# Design review: a nanobody against phosphocarrier protein HPr

The target was phosphocarrier protein HPr from an Actinomycetota bacterium.

Target sequence: MTYTASVTVTDQLGLHARPAAQIAKLVKSAIEANPALVVTFKHTSGKQAQAKSALMLMALGAKSGESVEIQIEGTSDEAAAALVADIQGFLIE

Starting nanobody, numbered sequentially along the chain: QVQLVESGGGSVQAGGSLRLSCAASGYTSSILQMAWFRQAPGKGDERVAVILLRAGLTNYADSVKGRFTISQDNAKNTVYLQMNSLKPEDTALYYCASRDLRSVSLDWDNWGQGTQVTVSS

Modelled complex:
Amino acid sequence: MTYTASVTVTDQLGLHARPAAQIAKLVKSAIEANPALVVTFKHTSGKQAQAKSALMLMALGAKSGESVEIQIEGTSDEAAAALVADIQGFLIE
Amino acid sequence: QVQLVESGGGSVQAGGSLRLSCAASGYTSSILQMAWFRQAPGKGDERVAVILLRAGLTNYADSVKGRFTISQDNAKNTVYLQMNSLKPEDTALYYCASRDLRSVSLDWDNWGQGTQVTVSS
Repeated sequence: MTYTASVTVTDQLGLHARPAAQIAKLVKSAIEANPALVVTFKHTSGKQAQAKSALMLMALGAKSGESVEIQIEGTSDEAAAALVADIQGFLIE
Repeated sequence: QVQLVESGGGSVQAGGSLRLSCAASGYTSSILQMAWFRQAPGKGDERVAVILLRAGLTNYADSVKGRFTISQDNAKNTVYLQMNSLKPEDTALYYCASRDLRSVSLDWDNWGQGTQVTVSS
């Protein structure tokens, strides 16, 4: 039960502090409603981040123009798709 | 700023039903999550239901599971609390809260003033 999607970082500063904080708050809020939820970012470098951690997200080093893979476990495909849509919105500047 | 206005409270006999509404206005696009809380006389606040907007993820306090349902109407920026099989111990001031993007804290950012629910035996 793993939902997988690819999103593109179009913010010119990459996955920096502001979008990282927005993503982490969304994910922490979702986990509060559904404790089984796990959201993981995977970068083509092989690095991974738990999306509830803004610090881990920034440590991915994702640059403007790069795509990252998002894996979501513990929820329905419909809810996962809605979360990815919100995350994509945070990555556009 | 976000304003939250509750409605739908009232008096009902045990076993009855009520539907509460929480209408959000103002800067509503920033809202991530909404919740219903209740406060009975002499008791602390209890979060009875929470919903993550858009994704629709919900959670309930054990005391209301199976009896209360939180739902959303995205077009109206409104969440509802359907309360079935009401008991006298459900008597409380019910109020809603929202959590939004404008702060990094997981604290609840906005609070309504509440609507009274009274359940008589």

All structures and binding effects here were predicted by computation, not observed in experiments.

## CDR2 and the helix around target D86

Round 1 made R54I in the binder's CDR2, where the arginine had rested against target D86 and formed a salt bridge with it. The mutation badly hurt predicted binding. No reliable complex emerged, plausibly because isoleucine could not pair with the aspartate's negative charge.

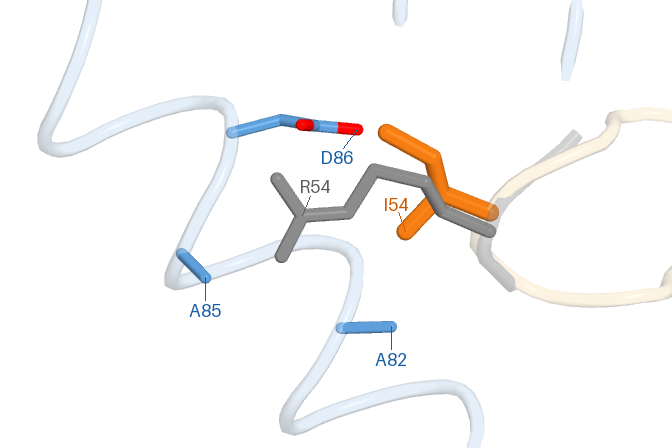
R54I is shown beside target A82, A85 and D86, with the old side chain gray, the new one orange and target residues blue. Only one of the repeated predictions is pictured each time, with dashes for its possible hydrogen bonds; the text follows the consensus of the predictions, so the two can differ.

Round 2 tried A55F at the neighbouring position, whose alanine touched target A79 and L83. The variant looked like a worse binder than the incumbent, still the starting design, in the prediction. The ring reached target L26, A82 and L83, and CDR3 gained contacts, but binder L32, L52 and L57 parted from target K25, L26 and A30, respectively. The added bulk may have disturbed the surrounding fit.

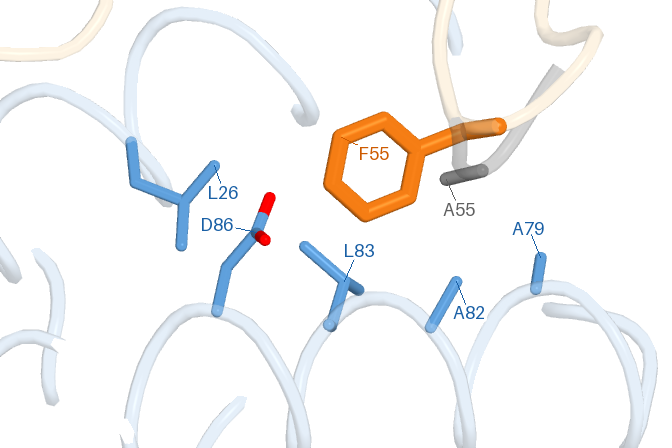
A55F is shown with target L26, A79, A82, L83 and D86.

Round 3 replaced the salt-bridge partner of target D86 through R54Y. With tyrosine in the sequence, expected affinity was far lower, and the binder could not be placed with confidence. Neither an aliphatic nor a polar aromatic replacement had served, suggesting a need for arginine's charge.

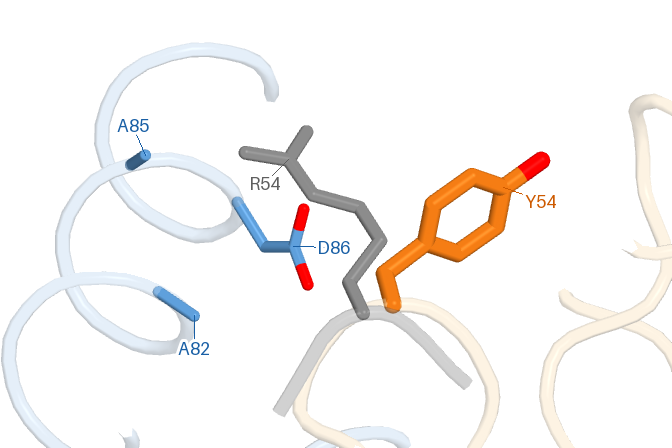
R54Y is shown with target A82, A85 and D86.

## CDR3 near target Q22 and F90

Round 4 introduced L101I in CDR3, where leucine lay against target Q22 and F90. The mutation helped predicted binding, and this design became the incumbent. Isoleucine kept both contacts and added target K25, which binder L106 now also touched. Branching closer to the backbone may have seated the loop more snugly.

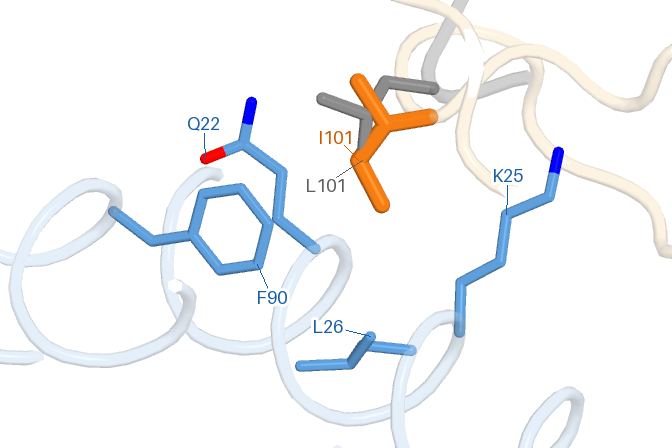
L101I is shown with target Q22, K25, L26 and F90.

## Along the target helix from K25 to A33

Round 5 combined N59Y+S103G. In CDR2, N59 had touched target A33 and hydrogen-bonded to its backbone; in CDR3, S103 had bonded to target K25 through both backbone and side chain. The pair was modelled as a worse binder than the incumbent. Y59 met target A33 and N34 without the hydrogen bond, G103 only grazed K25, and binder L32, Q33 and L52 lost interactions with target S29, despite gains elsewhere. This round alone could not apportion the loss.

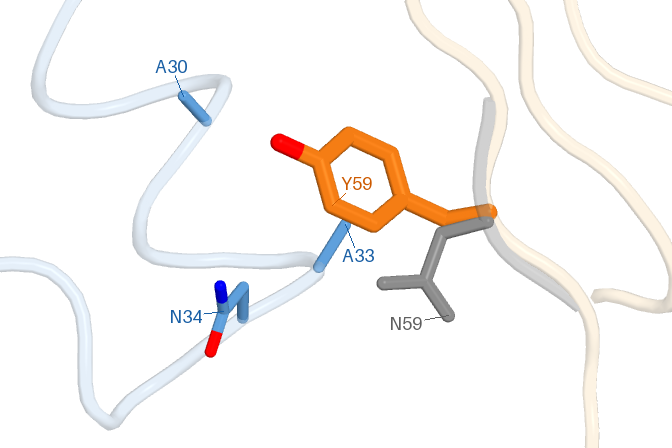
N59Y is shown with target A30, A33 and N34, the old binder overlaid on the new pose.

Round 6 tested L106R in CDR3, where leucine leaned on target K25 and K28. Once arginine was in place, computed affinity fell sharply. It kept the K28 contact and formed a salt bridge with target E32, but left K25, which also lost its bond to the side chain of binder S103. A positive charge between these lysines may have cost more than the bridge returned.

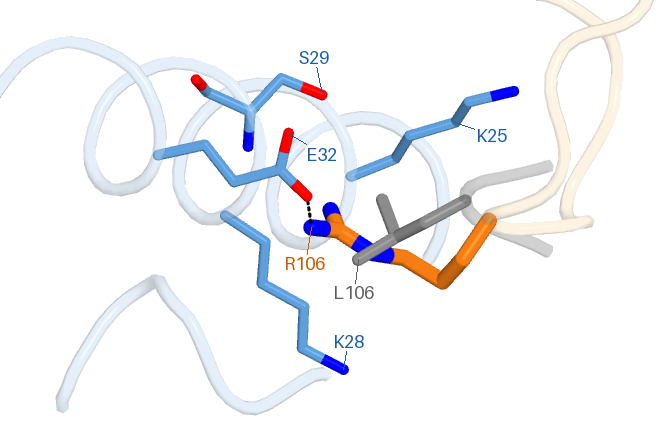
L106R is shown with target K25, K28, S29 and E32.

Round 7 made D109P in CDR3. The aspartate, salt-bridged to target K25 at the start, only brushed it in the incumbent. The mutation severely hurt modelled binding and left no dependable pose. Proline may have distorted the loop, or a negative charge near K25 may still have mattered.

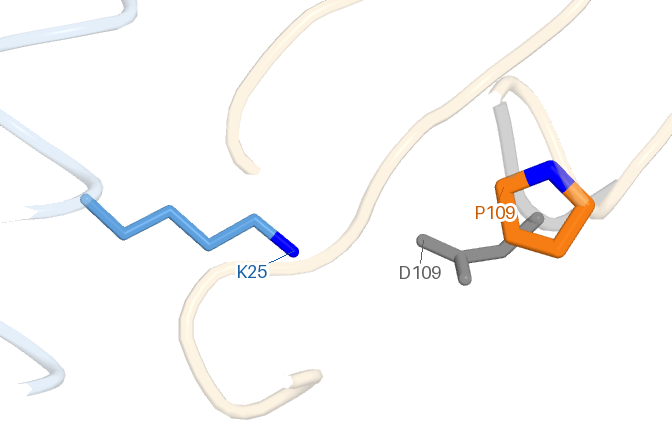
D109P is shown with target K25, the variant overlaid on the earlier design's pose.

Round 8 shortened the leucine lying against target K25 and K28 with L106V. The variant was predicted to be a far worse binder than the incumbent. Valine made no lasting target contact, and binder N59 and S103 lost hydrogen bonding to target A33 and, in part, K25. Together with L106R, this suggested a need for both reach and nonpolar character against the lysines' hydrocarbon stems.

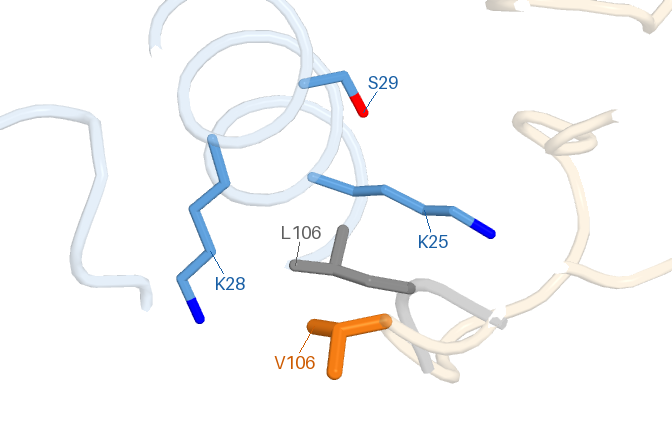
L106V is shown with target K25, K28 and S29.

Round 9 applied N59Y alone, replacing the asparagine bonded to the backbone of target A33. Expected affinity came out far lower. Tyrosine touched A33 without that bond. Binder A55 and L57 gained target A82 and L83, but packing around target S29 and A30 thinned, so the asparagine probably helped align the binder. The milder loss in round 5 implied that S103G had softened the damage.

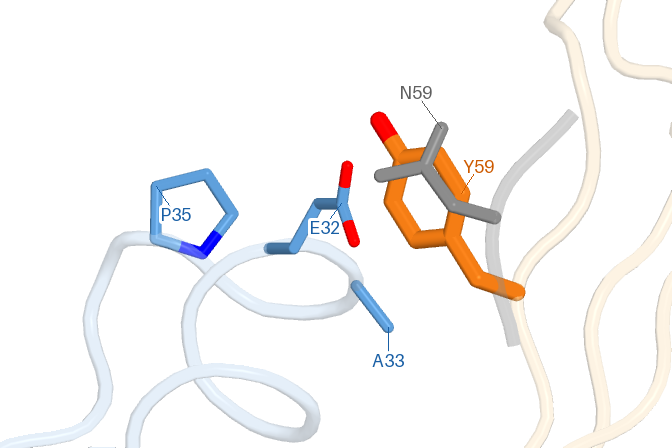
N59Y is shown with target E32, A33 and P35.

Round 10 paired L52Y+S105R. L52 in CDR2 had sat against target L26, S29 and A30, while the backbone of S105 in CDR3 bonded to target K25. The combination greatly hurt predicted binding, and no trustworthy pose was found. Crowding by tyrosine and repulsion between arginine and K25 were both plausible, but neither was isolated.

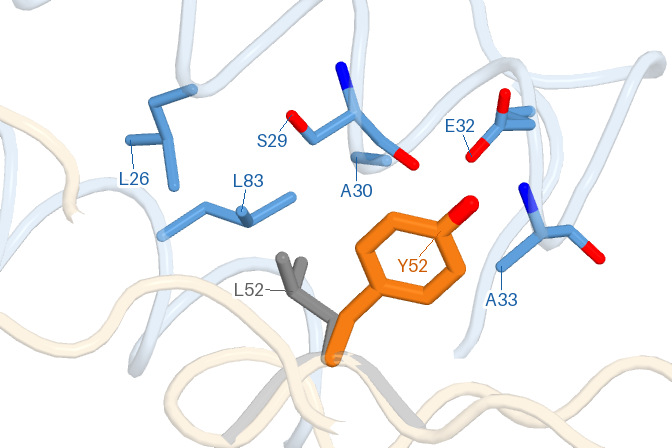
L52Y is shown with target L26, S29, A30, E32, A33 and L83, the variant overlaid on the earlier design's pose.

Round 11 tried L52I at the same contact with target L26, S29 and A30. In the model, it looked like a worse binder than the incumbent. Isoleucine traded L26 for target A33, binder L32 and Q33 lost interactions with S29, and binder R99 left target K25. Since the isomers differed little in hydrophobicity, shape was the likely cause.

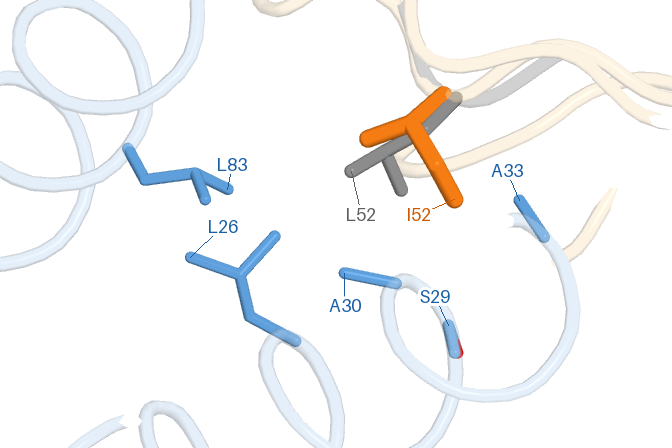
L52I is shown with target L26, S29, A30, A33 and L83.

Round 12 combined V50L+S103G. V50 in CDR2 had no persistent target contact, while S103 hydrogen-bonded to target K25. With both mutations present, predicted affinity was higher, and they joined L101I in the incumbent. L50 reached target E32 and A33. G103 only skimmed K25 and binder I101 drew away from it, but the backbone of binder R102 now bonded to that lysine. New packing, a more flexible CDR3 or both could have produced the gain.

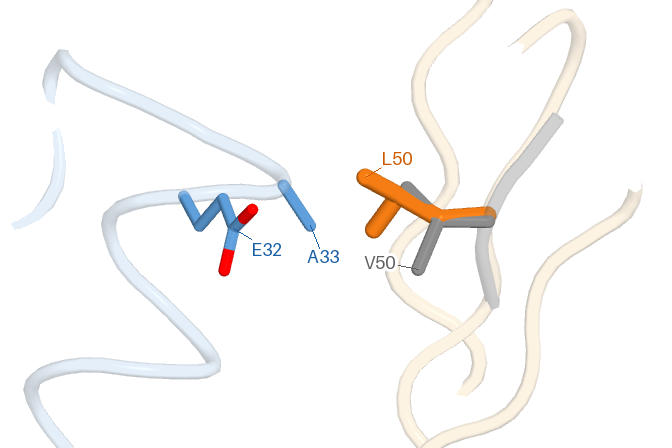
V50L is shown with target E32 and A33.

## The surface around target L83

Round 13 made A55G, removing the CDR2 methyl group that touched target L83. This hurt computed binding substantially. Glycine managed only a glancing contact with target A82. The loss probably reflected missing hydrophobic packing, perhaps along with a looser loop.

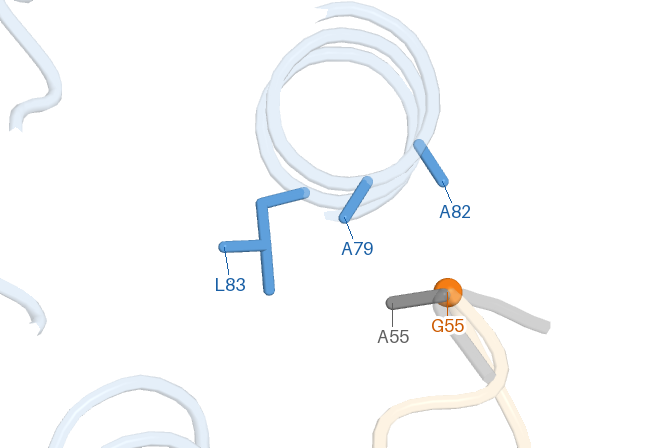
A55G is shown with target A79, A82 and L83.

Round 14 tested A55L+I101L, changing the alanine against target L83 and reverting the isoleucine against target Q22 and F90. The variant was modelled as a far worse binder than the incumbent and had no reliable placement. Both mutations may have contributed, since a bulky residue at 55 and leucine at 101 had each fared worse earlier.

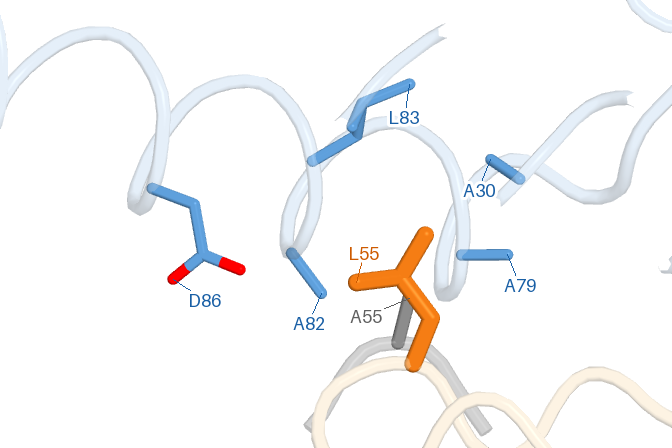
A55L is shown with target A30, A79, A82, L83 and D86.

## CDR1 and CDR2 around target S29

Round 15 introduced Q33M in CDR1, where glutamine touched target S29 and hydrogen-bonded to its backbone. With methionine there, expected affinity rose, and the mutation entered the incumbent. M33 still lay against S29 without the bond, while binder L52 lost its S29 contact. The contacts did not explain the gain, though methionine may have been cheaper to bury than a polar amide.

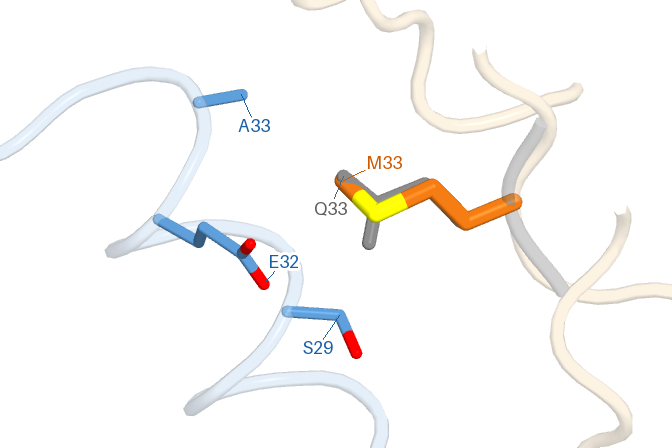
Binder Q33M is shown with target S29, E32 and A33.

Round 16 tried L52D+G103S, replacing the leucine against target L26 and A30 and the glycine that skimmed target K25. The pair heavily hurt predicted binding. Serine regained its hydrogen bonds to K25, but aspartate scarcely met target A30 and A33, and the pose shifted. Binder L32 left target K25 and S29, and binder I101 left target Q22. A charge on a nonpolar patch was a likely cause, although the two mutations were not separated.

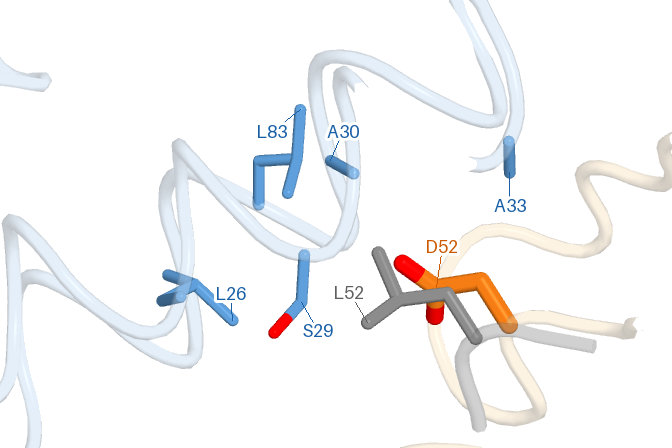
L52D is shown with target L26, S29, A30, A33 and L83.

## The whole interface

The best design came from round 15 and carried Q33M+V50L+L101I+S103G. It was predicted to bind far better than the start, with a confidently modelled interface.

Final sequence: QVQLVESGGGSVQAGGSLRLSCAASGYTSSILMMAWFRQAPGKGDERVALILLRAGLTNYADSVKGRFTISQDNAKNTVYLQMNSLKPEDTALYYCASRDIRGVSLDWDNWGQGTQVTVSS

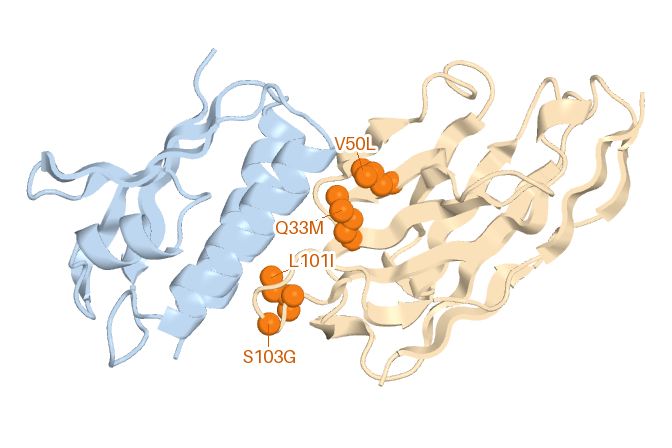
The final complex is shown with the target pale blue, the binder pale orange and side chains that differ from the start as orange spheres.

The predictions favored positive charges opposite the target's acidic residues, with binder R54 on D86 and binder R47 and R99 on E32, though only R54 was varied. Target K25 took backbone hydrogen bonds from binder D100, R102 and S105, and the backbone of target A33 was better served by asparagine than by tyrosine at binder position 59.

Elsewhere they favored closely fitted nonpolar side chains on the binder: leucine at 52 against target L26 and A30, alanine at 55 against L83, isoleucine at 101 against Q22 and F90, leucine at 106 against K28, and methionine at 33 against S29. Leucine at 50 and glycine at 103 were favored as a pair.

The binder changes they disfavored were removing the charge at 54, enlarging or shrinking 55, putting proline at 109, and replacing leucine at 52 or 106, whether with a charged residue or a close aliphatic relative.